Single replacements in a nanobody against a Roizmanbacteria intervening sequence protein

The target was the intervening sequence protein from Candidatus Roizmanbacteria, or possibly one domain of it.

Target sequence: MIRSFRDLEIYNVSFNLMIIIHKEVIKFPLIEKNDLISQMRRASKSIPVNIAEGWAKRVHEKEFKKHLGSALGSANEMEVHLETAKALNYLNKSMSDNLIIKYQRLGGKISNLIKRWKT

Starting nanobody sequence, numbered sequentially along the chain: QVQLQESGGGLVQAGGSLRLSCAASGRSISDLSSGWFRQAPGKEREFVATILGRYDFTYYTDSVKGRFTISRDNAKNTVYLQMNSLKPDDTAVYYCAASDRGRKLLTSAEEADYWGQGTQVTVSS

Predicted starting complex, target first:
Amino acid sequence: MIRSFRDLEIYNVSFNLMIIIHKEVIKFPLIEKNDLISQMRRASKSIPVNIAEGWAKRVHEKEFKKHLGSALGSANEMEVHLETAKALNYLNKSMSDNLIIKYQRLGGKISNLIKRWKT
Amino acid sequence: QVQLQESGGGLVQAGGSLRLSCAASGRSISDLSSGWFRQAPGKEREFVATILGRYDFTYYTDSVKGRFTISRDNAKNTVYLQMNSLKPDDTAVYYCAASDRGRKLLTSAEEADYWGQGTQVTVSS
């Protein structure tokens, strides 16, 4: 039963991904502090935040889907950032590929919710 | 009350494999976050791998990634750690741990609510 945004799989997955990202970017070079590190922290936080905000507005189908669209956009942004971190050797290939797949799957689940939500 | 019992430890040559099991009782592992920690002599207990109870979402410490796989079997109420390509540096007591916060990955020993007694893994060179 879904009684809170905290019961949503997409919320729980995106939240745990955000925590992982925050731990991993600490290892990046200082030159990225106000660039890639900052962008990844921001984008990874945006996903669970938009899911929670959208859930509060879910009786208004357009508003819920607007927030889910923002969350999906941030999931795609994270894929690009992780590909960037991989290309720059900030993350090993196994870690980068695993996280990219997780964000791709998250994006698919968000997209499916957008398609199915009716009020 | 949750009780955790590890098994599957032992002595193995470098390059070898072991599978650790953690049988849980008292509650379903689908309602918990589960994980494995290890402690080498003279060192602090460190995070190894974790899995969410309801989702196939896993996370590993860097040193074991690609070599270790955490999994669970809800029907047997058991969490596994498949350890491949073992190195002498993997020698430690391995502890199963679980947290009541089943929606949050268990990556910190301080957040564990339940612990097993540990199983020794020794990797000879």

All structures and effects on binding were computed from models of the interface, and none was measured.

The first trial made the replacement Y55T in the nanobody's CDR2, where Y55 lay against E9 and N12 on a target helix. Predicted affinity was lower. T55 still touched E9 but not N12, which suggested that a short side chain covered too little of this surface.

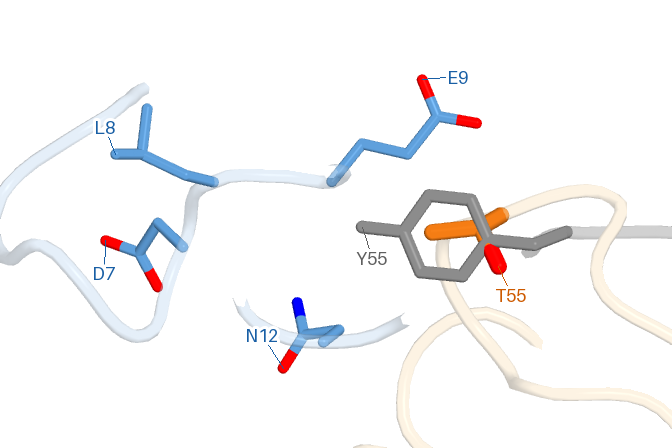
Y55T beside target D7, L8, E9 and N12, with the old side chain gray, the new one orange and target residues blue. The close-ups each come from a single predicted structure, whose polar contacts are dashed; a bond that most other predictions lack is treated as absent in the text.

Trial 2 tested F57Y, also in CDR2. The phenylalanine rested on target V13, N16, L17, I20 and K102. The replacement was predicted to diminish binding sharply, and the complex could not be modelled reliably. Tyrosine adds only a hydroxyl, which may have lacked room or a hydrogen-bonding partner in this largely nonpolar site.

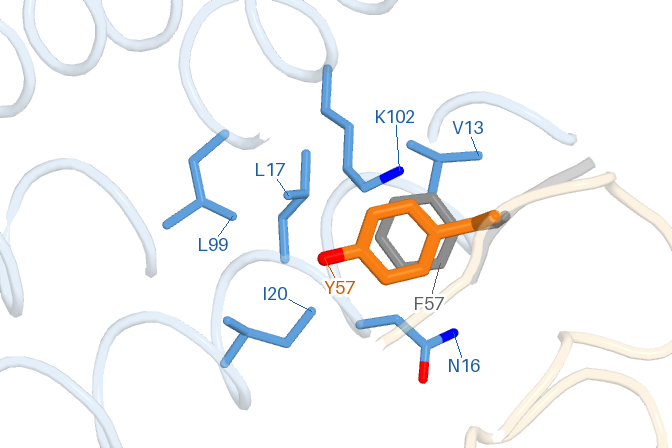
F57Y overlaid on the parent's pose, with target V13, N16, L17, I20, L99 and K102.

Trial 3 moved to CDR3 with R103S. The arginine formed a salt bridge with target D7, hydrogen-bonded to the backbone of R6 and touched N12, while its own backbone bonded to N16. This change was computed to be unfavorable. S103 retained just the backbone bond, so the loss probably reflected the arginine's reach and positive charge.

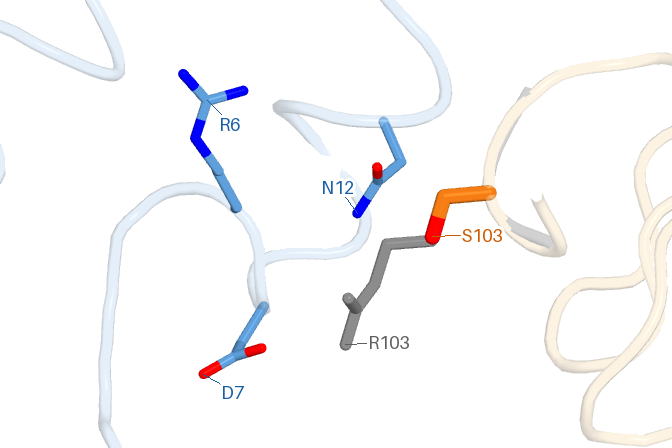
R103S with target R6, D7 and N12.

In trial 4, T58A altered a CDR2 residue that only grazed target K102. Predicted affinity was higher, and this variant became the parent. The backbone of A58 now made a hydrogen bond to K102. Removing the branched threonine side chain may have let the main chain settle closer to the lysine.

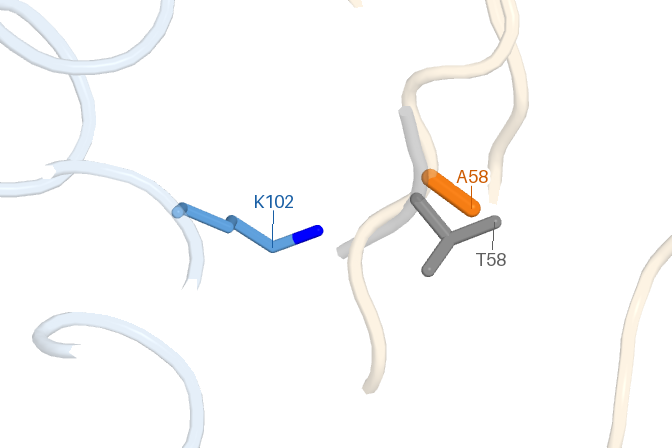
T58A with target K102.

Trial 5 introduced R103D into this parent, whose arginine kept its bonds to target R6, D7 and N16 and packed against R6 and N12. Predicted affinity was much lower, and no dependable binding pose emerged. Aspartate would both remove the salt bridge and bring a negative charge near D7, a likely reason that it fared worse than serine had.

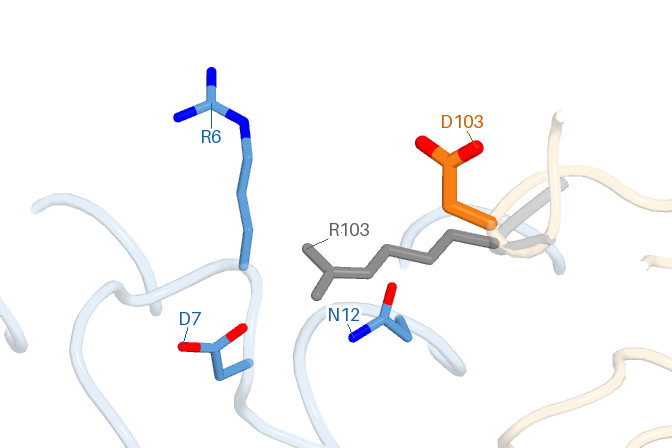
R103D overlaid on the parent's pose, with target R6, D7 and N12.

Trial 6 repeated F57Y, now alongside A58, with F57 still seated on target V13, N16, L17, I20 and K102. The replacement was again computed to be strongly unfavorable, leaving the nanobody's placement uncertain. The neighboring alanine had apparently done nothing to accommodate the hydroxyl.

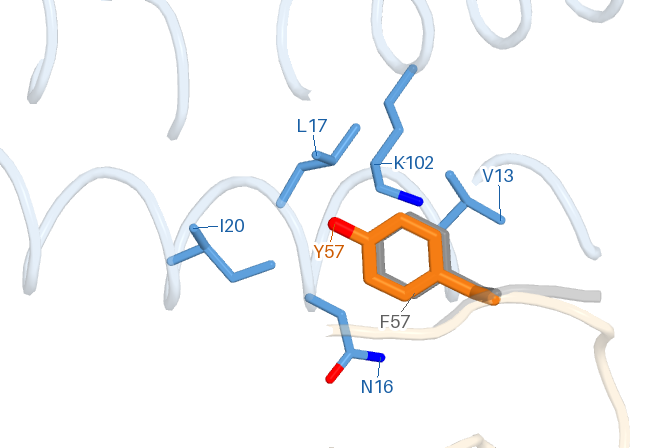
F57Y in the A58 background, overlaid on the parent's pose, with target V13, N16, L17, I20 and K102.

Trial 7 made Y59F in CDR2. The tyrosine packed against target I20 and M95 and hydrogen-bonded to E24. The change was predicted to boost binding and was carried forward with T58A. F59 kept both hydrophobic contacts without the bond to E24, and the nanobody's framework residue K65 gained a contact with target N98. The ring seemed to be the useful part, and the hydroxyl's bond may not have repaid the cost of shedding water.

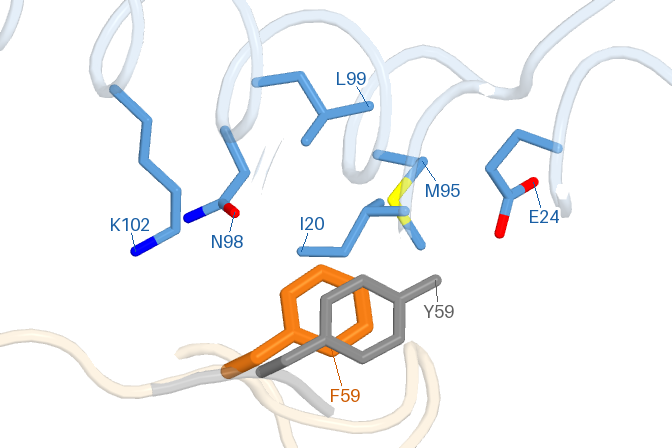
Y59F with target I20, E24, M95, N98, L99 and K102.

Trial 8 examined L105Q in CDR3, where the leucine lay against target N16 and bonded to it through its backbone. Predicted affinity was far lower, with no trustworthy model of the complex. Although similar in size, glutamine is polar and more flexible, and it may have been unable to support the loop as leucine did.

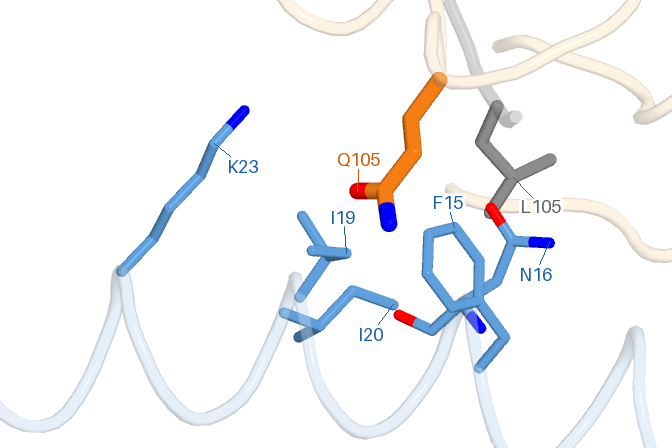
L105Q overlaid on the parent's pose, with target F15, N16, I19, I20 and K23.

In trial 9, L105F put an aromatic side chain in place of the same leucine packed against target N16. This was predicted to diminish binding greatly, and the pose was again unresolved. Hydrophobicity alone therefore appeared insufficient, and leucine's compact, branched shape probably mattered too.

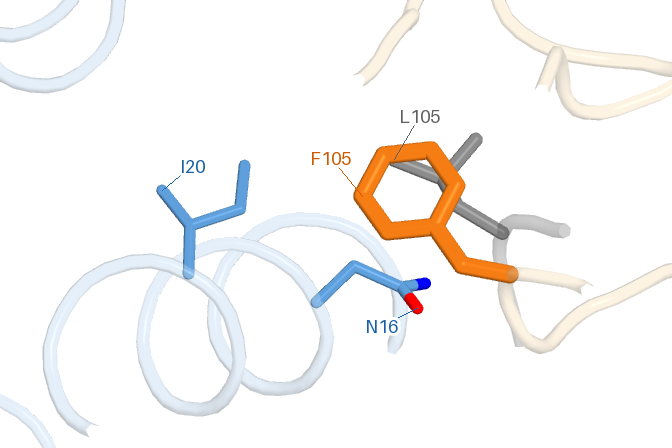
L105F with target N16 and I20.

Trial 10 tested F57W. In the current parent, F57 contacted target V13, N16, L17 and K102. The replacement was computed to be highly unfavorable and gave no credible bound arrangement. As with tyrosine, a side chain larger than phenylalanine may have overfilled the site.

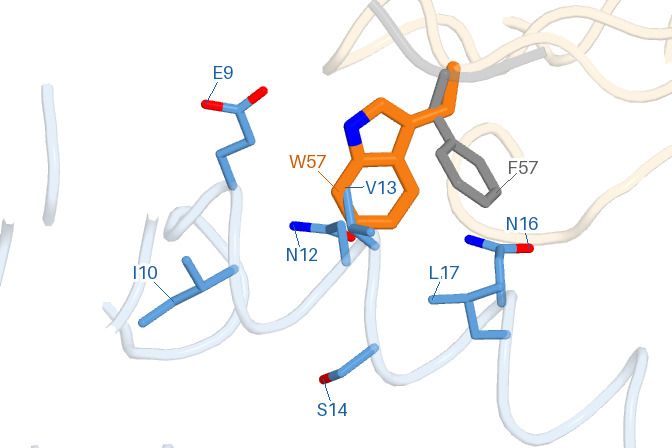
F57W overlaid on the parent's pose, with target E9, I10, N12, V13, S14, N16 and L17.

Trial 11 used F57L, placing a smaller side chain where the ring met target V13, N16, L17 and K102. Predicted affinity was lower. L57 kept these contacts except for V13, and the nanobody shifted. Its Y55 now touched target V13, and its D56 formed a salt bridge and a backbone bond with K102. However, hydrogen bonds were lost from nanobody Y55, A58 and D62 to target D7, K102 and N92, respectively. The ring at 57 thus seemed to position the wider interface.

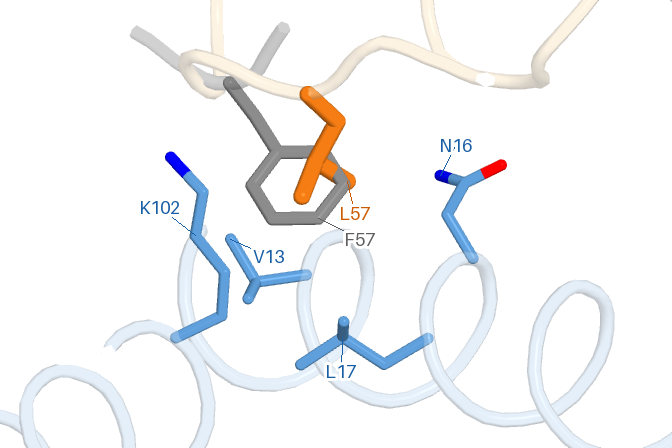
F57L with target V13, N16, L17 and K102.

In trial 12, F59V replaced the ring lying on target I20 and M95. The change was predicted to diminish binding. V59 only brushed I20 and K102 and no longer reached M95. Valine was nonpolar but probably too short to bridge the two helical segments.

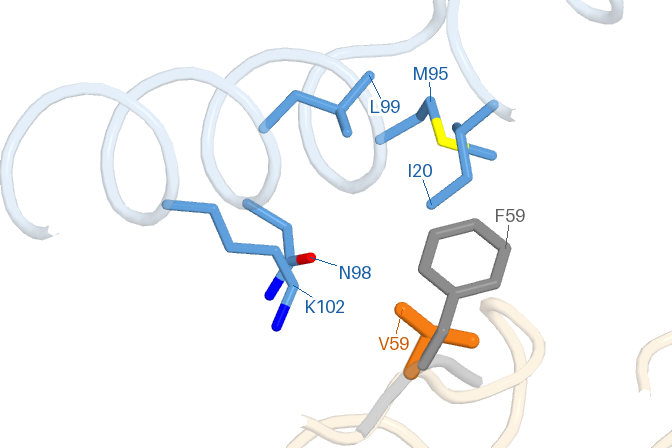
F59V with target I20, M95, N98, L99 and K102.

Trial 13 made Y55W. In this parent, the tyrosine packed against target E9 and N12 and hydrogen-bonded to N12 and the backbone of D7. The replacement was computed to be favorable, and it joined T58A and Y59F in the parent. W55 kept the packing but neither hydrogen bond, so the contacts alone did not explain the gain. Given the threonine result, a broad ring surface may have counted for more here than polar bonds.

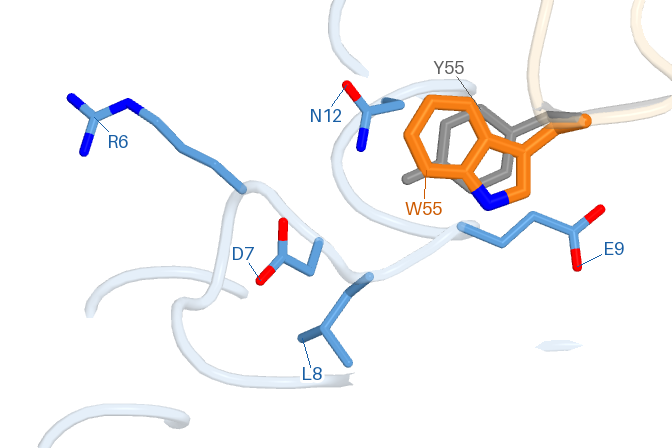
Y55W with target R6, D7, L8, E9 and N12.

Trial 14 introduced F57V at the phenylalanine still contacting target V13, N16, L17 and K102. Predicted affinity was markedly lower. V57 touched only V13, and the pose moved. Nanobody D56 again paired with target K102, but A58 lost its bond to that lysine. Nanobody D62 left target N92 and M95 and approached the like-charged E24. Valine presumably left even more of the site empty than leucine had.

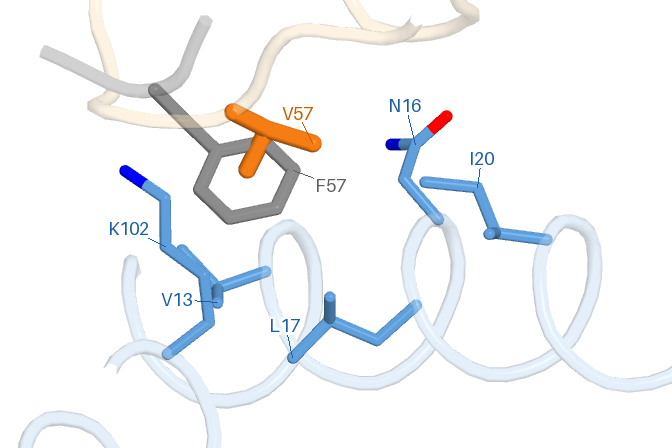
F57V with target V13, N16, L17, I20 and K102.

Trial 15 tested R103T, replacing the arginine that packed and bonded with target R6, paired with D7 and made a backbone bond to N16. The change was computed to be unfavorable. T103 kept the backbone bond and touched N12, but lost R6 and D7. Like serine, it apparently could not substitute for a long, cationic side chain.

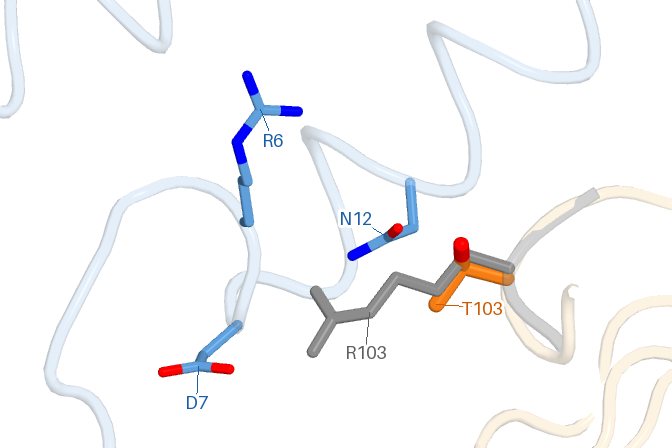
R103T with target R6, D7 and N12.

In trial 16, L105Y replaced the leucine that packed against target N16 and made a backbone bond to it. This was predicted to diminish binding substantially. Y105 preserved both interactions and also reached I19 and I20, so its own contacts did not account for the loss. Elsewhere, nanobody F57 lost target K102, and nanobody D56 made a backbone bond to target E9 that brought their negative charges close. The bulkier ring may have disturbed the seating of CDR2.

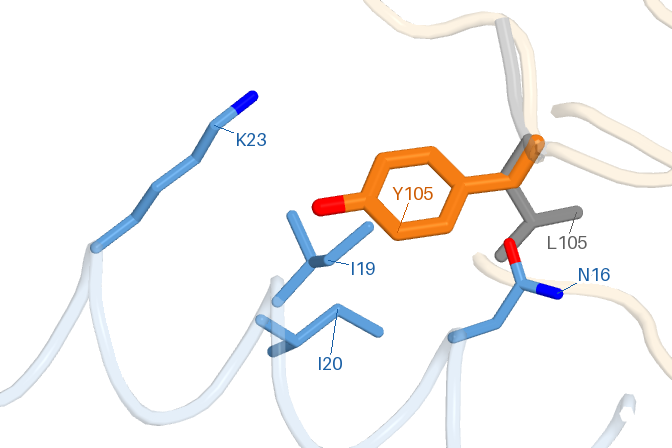
L105Y with target N16, I19, I20 and K23.

The best design carried Y55W+T58A+Y59F, all in CDR2. Its predicted affinity was much higher than that of the starting nanobody, and its interface was modelled with confidence.

Final nanobody sequence: QVQLQESGGGLVQAGGSLRLSCAASGRSISDLSSGWFRQAPGKEREFVATILGRWDFAFYTDSVKGRFTISRDNAKNTVYLQMNSLKPDDTAVYYCAASDRGRKLLTSAEEADYWGQGTQVTVSS

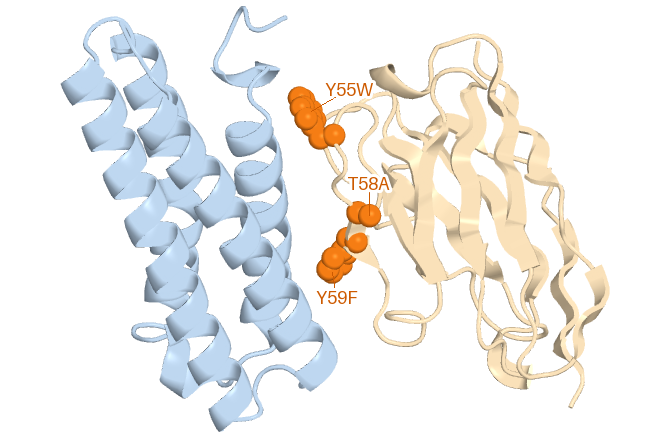
The final complex, with the target pale blue, the nanobody pale orange and the side chains changed from the start as orange spheres.

Overall, the predictions favored a binder that laid aromatic rings along the target's helices and anchored them with a few polar bonds. Position 57 needed phenylalanine against target V13, N16, L17 and K102, with both larger and smaller side chains disfavored. Tryptophan was preferred at 55 over target E9 and N12, phenylalanine at 59 over I20 and M95, and alanine at 58, where the backbone bonded to K102. In CDR3, the models favored arginine at 103 for target R6 and D7, and leucine at 105 beside N16. Nanobody D62, K65 and T107 completed the interface at target N92 and M95, N98, and K23, respectively, but were not varied. The predictions argued against short side chains at 55, 59 or 103, a negative charge near target D7, glutamine or a ring at 105, and a ring hydroxyl at 57 or 59.